A binder for this cysteine peptidase family C39 domain-containing protein from Gammaproteobacteria faces a mixed surface. Helices and strands present aromatic and aliphatic side chains beside polar and charged ones, so the binder must bury hydrophobic groups without stranding polar groups away from water.

Target sequence: MDSCHKIDYGLYALEILAQYHNVSVNLEEIKHRFDTDGTGLGLTSWLLAAKSLELKVKQVKKTIDRLNFISLPALVWREDGRHFILTKVSKEANRYLIFDLEQRNPRVLEQSEFEALYQGHIIL

Starting nanobody (VHH): QLQLVESGGGLVQAGGSMRLSCAASRNVFLWEVGWHRQAPGKQRELVAKIVAIFTDYADSVKGRFTISRDNTKNTVYLQMNSLKVEDTAVYYCAAYDFSPDRTYWGQGTQVTVSS

Predicted structure:
């Protein structure tokens, strides 16, 4: 019952990343086309929605030590739907700057906190 | 380095409107960008802020001021309506980089509201 009110953080992420790349988003149209059962965007639907906006996206599996070699910002995909956007990596400080979609704000994560949240899947 | 340039200030009568602009020298979409103001003899205070698509306002300006942005120009705006004499201040644009925890400030623009 409370699952019917869950927030679709993937949809927020799509809007943020599209606007970052100067692409307008009609969220009602995206939901109509890609969230046909009303439960939020799954990974495949998210990628299709992003590609429909002509965003160049690719889901990859990356270990944490490889994250300083990728283009940022990038969407960190989580199985529980609590995705976040990785915006900066400082390997010398072992710090990760993210955009926290739940708190609607940037947040600096220490190494151990990032390790606890990162599940290995990221959308470039 | 980041440069911030404010514009749009000036003299306006109470009840009037004015729009301030803050042009950033690079993309600050995922930064916290805010308008602060400082009246003579007073502490600088946050007026409005924007981070990505999310905005927040001081209680004293809610309903009268609107922060917005145009990412194609790396510019953040403050639309000020229903201006009051107590809104008179120097308005500063600030952009906050959460890592390495650094704030960049513009030179400020004067807004004067006459009765």
């Amino acid at each position: 019952m409370d699952s019917c009110h869950k927030i679709d953080y993937g949809l927020y992420a799509l809007e943020i990343l599209a606007q970052y790349h100067n692409v307008s988003v009609n969220l009602e149209e995206i939901k109509h086309r890609f969230d046909t059962d009303g439960t939020g965007l799954g990974l495949t639907s998210w990628l299709l929605a992003a590609k429909s906006l002509e965003l160049k996206v690719k889901q990859v599996k990356k270990t944490i030590d490889r994250l300083n070699f990728i283009s940022l910002p990038a969407l960190v995909w989580r199985e529980d739907g609590r995705h976040f956007i990785l915006t900066k990596v400082s390997k010398e400080a072992n710090r990760y700057l993210i955009f926290d979609l739940e708190q609607r704000n940037p947040r600096v994560l220490e190494q151990s906190e990032f390790e606890a949240l990162y599940q290995g899947h990221i959308i470039l | 380095q980041l440069q911030l340039v404010e514009s749009g200030g000036g003299l306006v009568q109470a009840g009037g409107s004015m729009r301030l602009s803050c042009a950033a020298s690079r993309n600050v979409f995922l930064w916290e960008v805010g308008w602060h103001r400082q009246a003579p003899g007073k502490q600088r205070e946050l007026v409005a802020k924007i981070v990505a698509i999310f905005t927040d306002y001081a209680d004293s300006v809610k309903g009268r001021f609107t922060i917005s942005r145009d990412n194609t120009k790396n510019t953040v705006y403050l639309q000020m309506n229903s201006l009051k004499v107590e809104d008179t201040a120097v308005y500063y644009c600030a952009a906050y980089d959460f890592s390495p925890d650094r704030t960049y400030w513009g030179q400020g623009t004067q807004v004067t509201v006459s009765s």

All structures and binding outcomes here are computed, and no experiment supports them. Numbering is sequential along each chain and follows no antibody scheme. Each step makes substitutions in the reference, the best binder so far, whose binding loops are CDR1, CDR2 and CDR3.

Problem 1. Where does the variant with p.Val51Trp in CDR2 and p.Pro100Tyr in CDR3 land relative to the starting design?

Solution. Below it in the prediction, so the start remains the reference. Binder Trp51 keeps valine's contact with target Phe99 but trades Pro106 for a hydrogen bond to the Arg104 backbone. Binder position 100 only grazes target Lys88 either way, while its neighbours Asp97 and Ser99 lose their salt bridge and hydrogen bond to that lysine. Either substitution could be responsible.

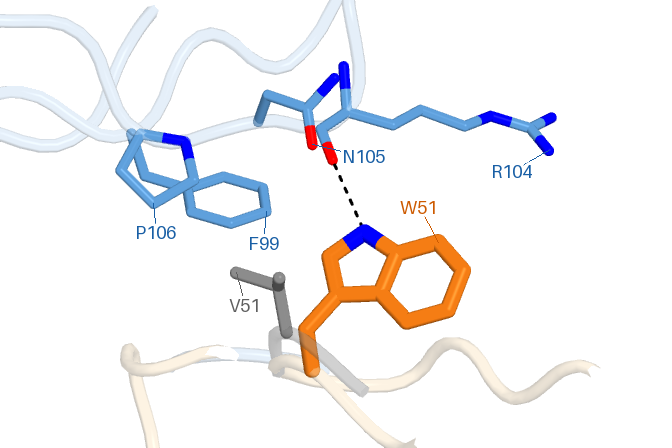
Binder p.Val51Trp is shown with the old side chain gray, the new one orange, and target residues including Phe99, Arg104 and Pro106 blue. Throughout, dashed lines are the polar contacts of just the one model drawn; the discussion ignores those that don't recur across predictions.

Problem 2. Are p.Phe29Tyr and p.Leu30Tyr, together in CDR1, bad news for binding?

Solution. No, the predicted news is neutral, and neither is kept. Binder Tyr29 retains packing against target Ile16, Gln19 and Tyr20 and adds hydrogen bonds. Binder Tyr30 keeps leucine's partners and also reaches target Ile16 and Phe99. The cost of pulling hydroxyls out of water may offset these gains.

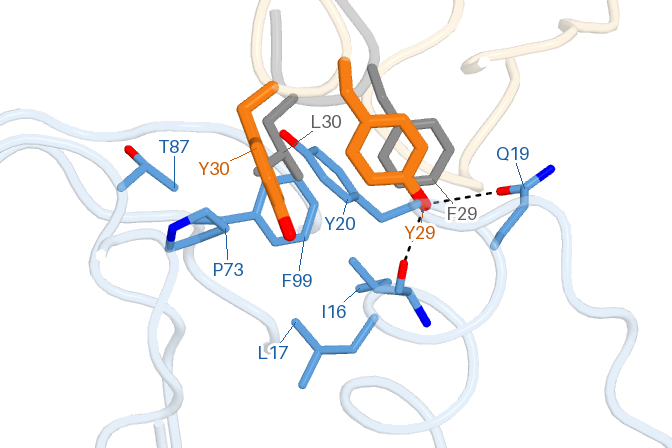
Binder p.Phe29Tyr and p.Leu30Tyr appear with target Ile16, Gln19, Tyr20 and Phe99.

Problem 3. Does pairing p.Phe54Asp in CDR2 with p.Asp97Gln in CDR3 do anything to binding?

Solution. Not really: the computed effect is neutral, and the reference stays. Binder position 54 exchanges packing against target Phe99 and Arg104 for a salt bridge to Arg104 and a hydrogen bond to Tyr12. Binder Gln97 loses the salt bridge to target Lys88, so one ion pair may compensate for another.

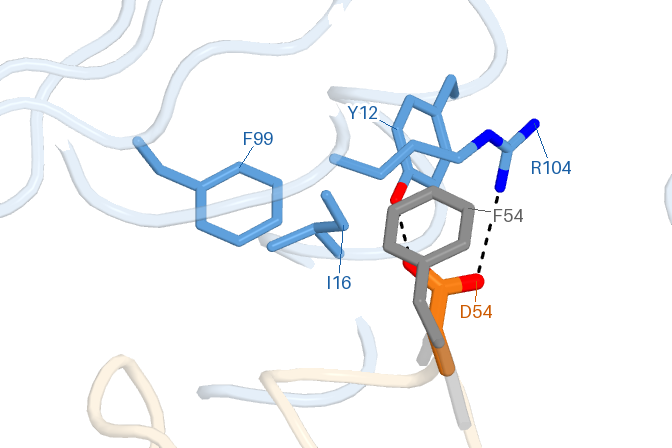
Binder p.Phe54Asp appears with target Tyr12, Phe99 and Arg104.

Problem 4. Does p.Asn27Ser in CDR1 tend to improve or spoil binding?

Solution. It is predicted to do neither and is set aside. Binder Asn27 only brushes target Tyr20, and the shorter serine has no steady partner, so there seems little to lose.

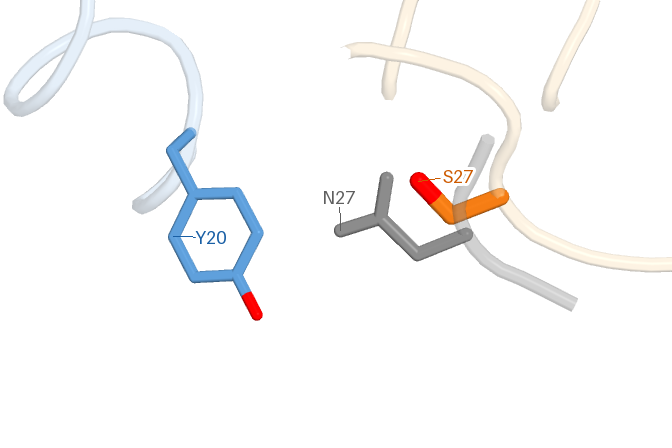
Binder p.Asn27Ser is drawn with target Tyr20.

Problem 5. Where do p.Asn27Tyr in CDR1 and p.Phe54Tyr in CDR2 together place the design?

Solution. Above the reference in predicted binding, so both carry forward. Binder Tyr27 rests against target Tyr20, which asparagine scarcely reaches, and hydrogen-bonds to its backbone. Binder Tyr54 preserves the ring's packing with target Phe99 and Arg104. Binder Phe29 and Ala52 lose touch with target Ile16. This step cannot divide the credit between the tyrosines.

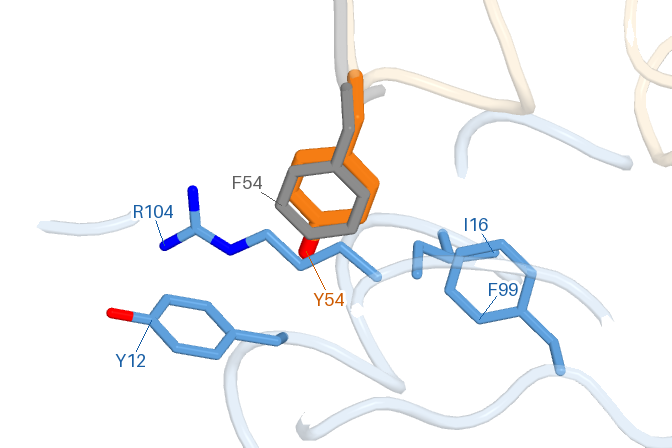
Binder p.Phe54Tyr appears with target Tyr12, Ile16, Phe99 and Arg104.

Problem 6. Is combining p.Phe29Met in CDR1 with p.Phe98Met in CDR3 bad news?

Solution. No, modelled binding is about level, and the reference stands. Binder Met29 holds target Gln19 and Tyr20 and regains Ile16, while binder Met98 extends from target Pro106 to Leu97, Arg107 and Val108. Flexible hydrophobic chains apparently can stand in for these rings, though their wider reach brings no net benefit.

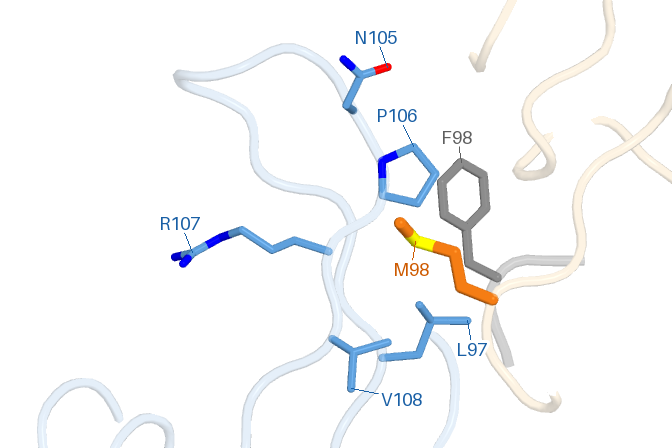
Binder p.Phe98Met is drawn with target Leu97, Pro106, Arg107 and Val108.

Problem 7. Do p.Val51Thr and p.Ile53Phe, together in CDR2, affect binding at all?

Solution. Yes, they greatly weaken predicted binding and are dropped. In the reference, binder Val51 covers target Phe99 and Pro106, and binder Ile53 lies against target Glu15, Ile16 and Gln19. The variant cannot be placed reliably, so a buried hydroxyl or a crowded ring is only a possible explanation.

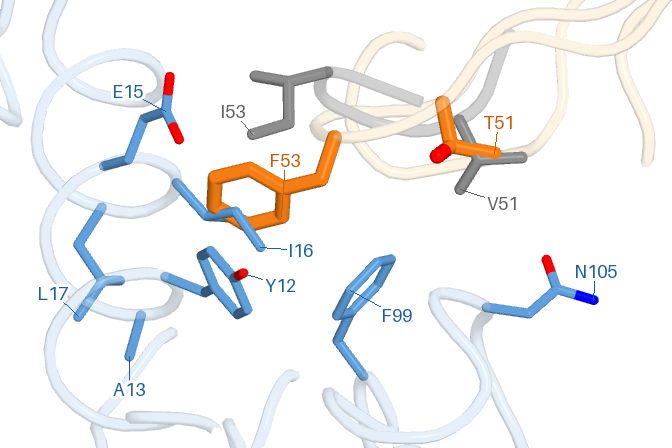
Binder p.Val51Thr and p.Ile53Phe are overlaid on the reference pose with target Glu15, Ile16 and Phe99.

Problem 8. Is p.Phe29Ile in CDR1 likely to improve or spoil binding?

Solution. It is predicted to spoil it badly, so phenylalanine stays. Binder Ile29 still meets target Gln19 and Tyr20, but binder Tyr27 and Leu30 both lose hold of that tyrosine. Isoleucine branches next to the backbone, which may shift the surrounding loop.

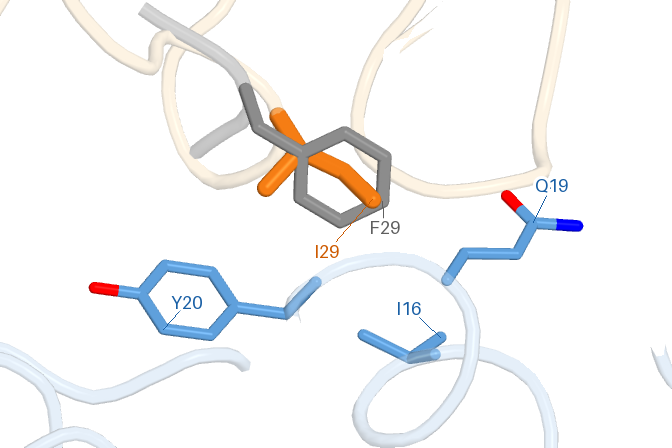
Binder p.Phe29Ile appears with target Ile16, Gln19 and Tyr20.

Problem 9. Where does p.Phe98Ala in CDR3 land relative to the reference?

Solution. Above it in the prediction, making this the new reference. Binder Phe98 presses on target Pro106, whereas alanine only skims that area. However, binder Glu32 now reaches target Pro106, and binder Phe29 and Ala52 recover target Ile16. Removing the ring may let the other loops settle closer.

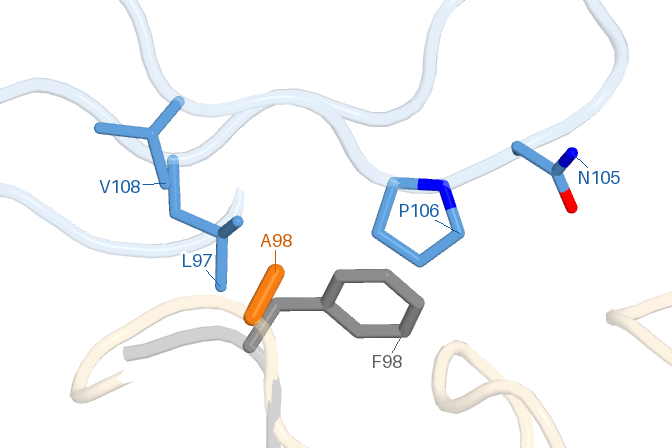
Binder p.Phe98Ala is drawn with target Leu97, Pro106 and Val108.

Problem 10. With binder Ala98 in place, is p.Phe29Ile bad news?

Solution. Yes, predicted binding suffers heavily, and the reference is unchanged. Binder position 29 loses target Ile16, and binder Leu30 again leaves target Tyr20, despite gains elsewhere. Since unbranched methionine is tolerated in the pair at step 6, shape seems a likelier cause than lost aromaticity.

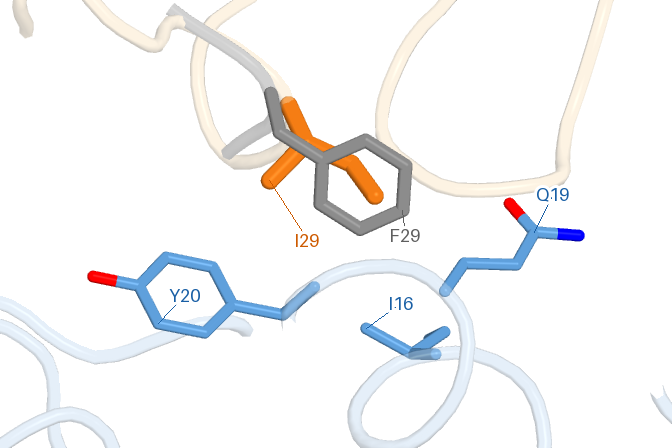
Target Ile16, Gln19 and Tyr20 accompany binder p.Phe29Ile.

Problem 11. Does p.Leu30Val in CDR1 do anything to binding?

Solution. Yes, it sharply weakens computed binding and is rejected. Binder Leu30 spans target Tyr20, Pro73 and Thr87, while valine reaches only Thr87. Binder Tyr27 also loses its hydrogen bond to the target backbone. Valine is probably too short to bridge helix and strand.

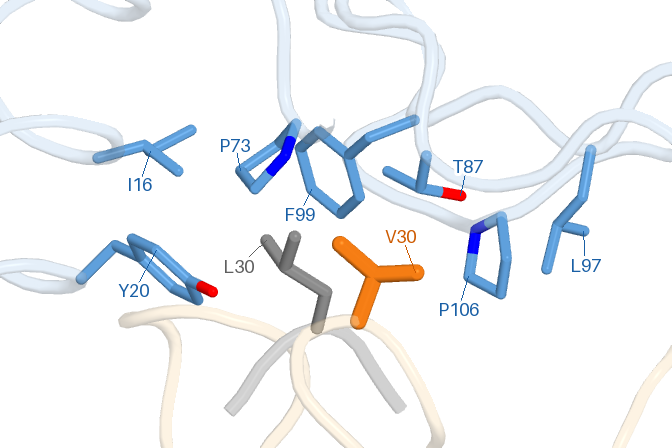
Binder p.Leu30Val appears with target Tyr20, Pro73 and Thr87.

Problem 12. Does the CDR2 pair p.Ile53Asp and p.Tyr54Val tend to improve or spoil binding?

Solution. It spoils predicted binding severely and is discarded. In the reference, binder Ile53 contacts target Glu15 and Ile16, and binder Tyr54 covers target Ile16, Phe99 and Arg104. No trustworthy arrangement emerges for the variant. Aspartate might repel the glutamate, and valine might leave the ring's space empty.

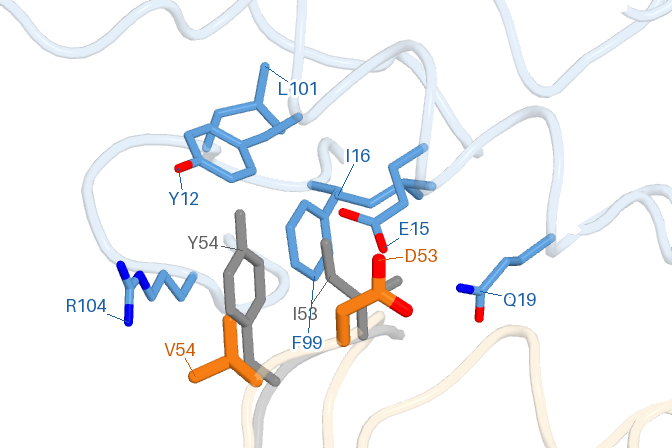
Binder p.Ile53Asp and p.Tyr54Val are overlaid on the reference pose with target Glu15, Ile16, Phe99 and Arg104.

Problem 13. Where does the variant with p.Phe29Lys in CDR1 and p.Val51Asp in CDR2 rank?

Solution. Far below the reference in the prediction, so neither carries forward. Binder Phe29 normally lies against target Ile16, Gln19 and Tyr20, and binder Val51 against target Phe99 and Pro106. The variant's placement is uncertain, but burying charges on these largely nonpolar patches is plausibly costly.

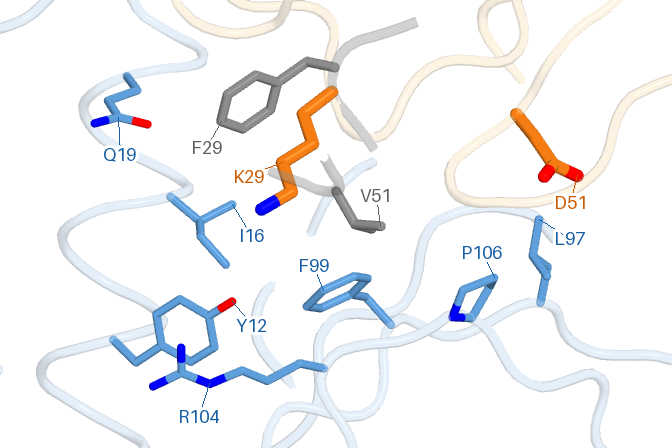
Binder p.Phe29Lys and p.Val51Asp appear with target Ile16, Gln19, Phe99 and Pro106.

Problem 14. Is p.Ala52Ile in CDR2 bad news for binding?

Solution. Yes, modelled binding falls steeply, and alanine stays. Both side chains touch target Ile16 and Phe99, but binder Phe29 now loses target Ile16, and binder Glu32 loses target Pro106. The extra bulk may wedge the surfaces apart.

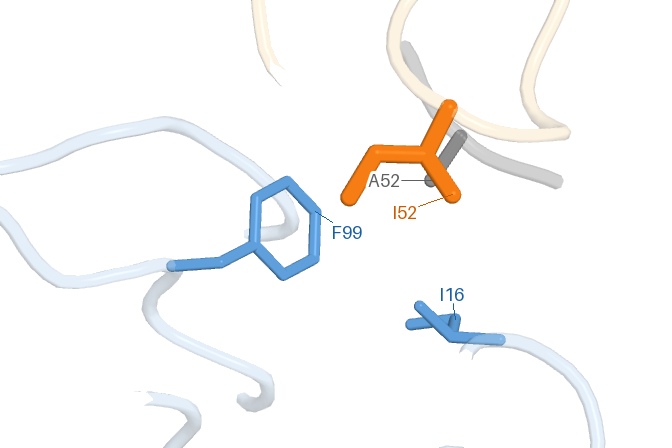
Binder p.Ala52Ile is drawn with target Ile16 and Phe99.

Problem 15. Does p.Leu30Phe in CDR1 make any difference to binding?

Solution. Yes, it strengthens predicted binding and joins the reference. Binder Phe30 keeps leucine's contacts with target Tyr20, Pro73 and Thr87 and adds Ile16, Ile85 and Phe99. The ring appears to fill the hydrophobic space between helix and strands more completely, although binder Ala52 gives up target Ile16.

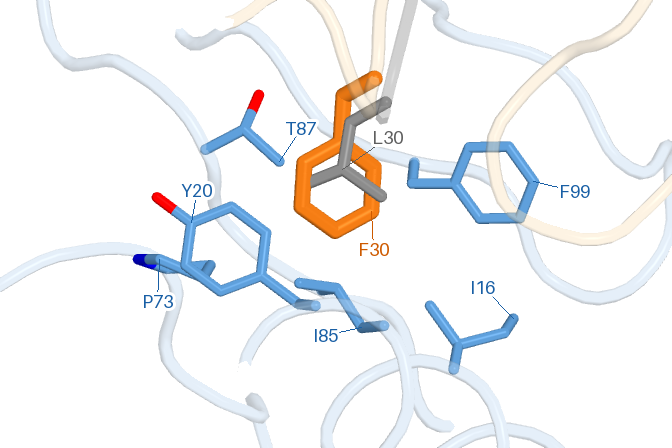
Binder p.Leu30Phe appears with target Ile16, Tyr20, Pro73, Ile85, Thr87 and Phe99.

Problem 16. Does the CDR1 reversion p.Tyr27Asn tend to improve or spoil binding?

Solution. It seems to do neither in the prediction, so tyrosine remains. Asparagine forfeits the packing and hydrogen bond with target Tyr20, but the binder framework may compensate: its Asn71 bonds to that residue's backbone, and its Thr72 meets target Asn22. This hints that binder Tyr54 matters in step 5, though the background has since changed.

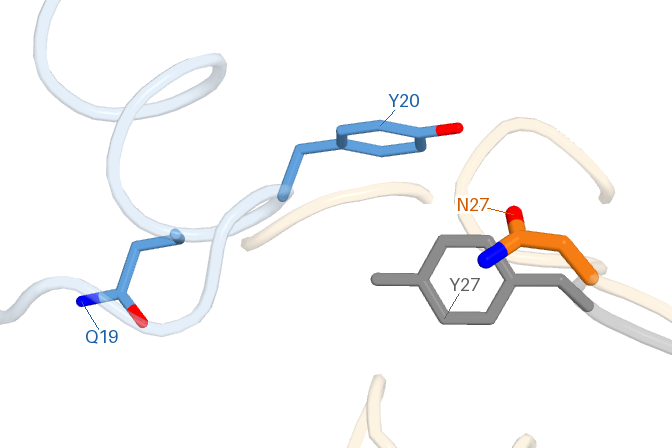
Binder p.Tyr27Asn is drawn with target Gln19 and Tyr20.

Problem 17. Where does p.Trp31Asp in CDR1 land relative to the reference?

Solution. On par in computed binding, and it is not adopted. Neither side chain makes lasting contact with the target, which probably explains why so drastic a chemical change matters so little.

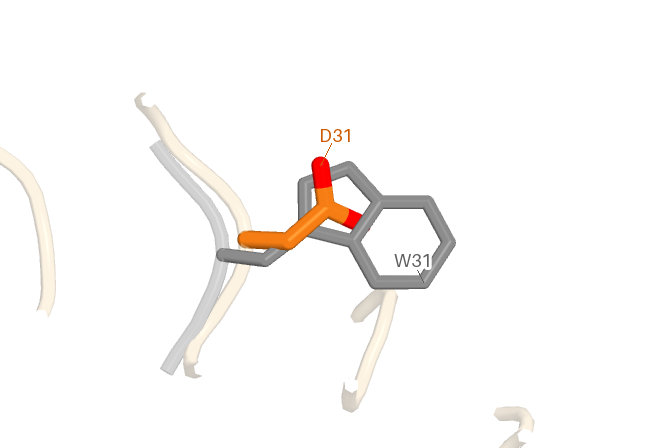
Binder p.Trp31Asp is shown with no target residue near enough to draw.

Problem 18. Are p.Phe30Tyr in CDR1 and p.Tyr54Met in CDR2 bad news together?

Solution. Yes, predicted binding suffers greatly, and the reference stands. No dependable model of the complex results. A hydroxyl may fit poorly near target Ile85, or methionine may fail to replace the ring against target Phe99 and Arg104. Binder Tyr30 is tolerated in step 2, in place of leucine, so blaming it alone is unwarranted.

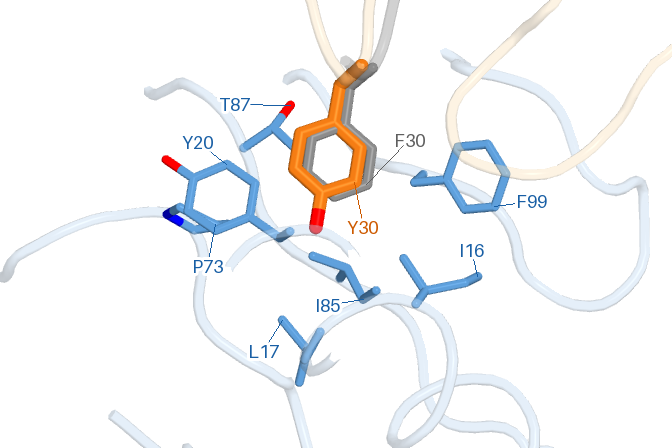
Binder p.Phe30Tyr appears with target Ile16, Tyr20, Ile85 and Phe99.

The best design overall comes from step 15 and carries p.Asn27Tyr, p.Leu30Phe, p.Phe54Tyr and p.Phe98Ala. Its interface is confidently modelled, and its predicted binding is far better than that of the start.

Final sequence: QLQLVESGGGLVQAGGSMRLSCAASRYVFFWEVGWHRQAPGKQRELVAKIVAIYTDYADSVKGRFTISRDNTKNTVYLQMNSLKVEDTAVYYCAAYDASPDRTYWGQGTQVTVSS

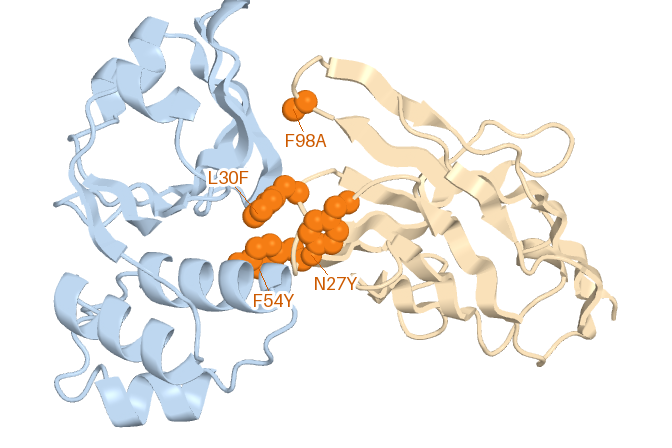
The final complex shows the target in pale blue and the binder in pale orange, with side chains that differ from the start as orange spheres.

The predictions favor a hydrophobic core built from CDR1 and CDR2. Binder position 30 does best with phenylalanine, reaching from target Ile16 and Tyr20 to Ile85 and Phe99. Binder position 29 suits phenylalanine against the helix, with tyrosine or methionine tolerated in paired substitutions. In CDR2, the favored set is hydrophobic Val51 and Ile53, small Ala52 and aromatic Tyr54, although only position 52 is tested alone.

Around that core, the predictions prefer alanine to phenylalanine at binder position 98 and allow latitude at 27 and 31. Binder Asp97 and the Ser99 backbone engage target Lys88, though the salt bridge can be traded for another. The single substitutions they disfavor are isoleucine at binder positions 29 and 52 and valine at 30. On the less certain evidence of pairs, they also argue against charges at 29, 51 and 53, and against large rings at 51 and 53.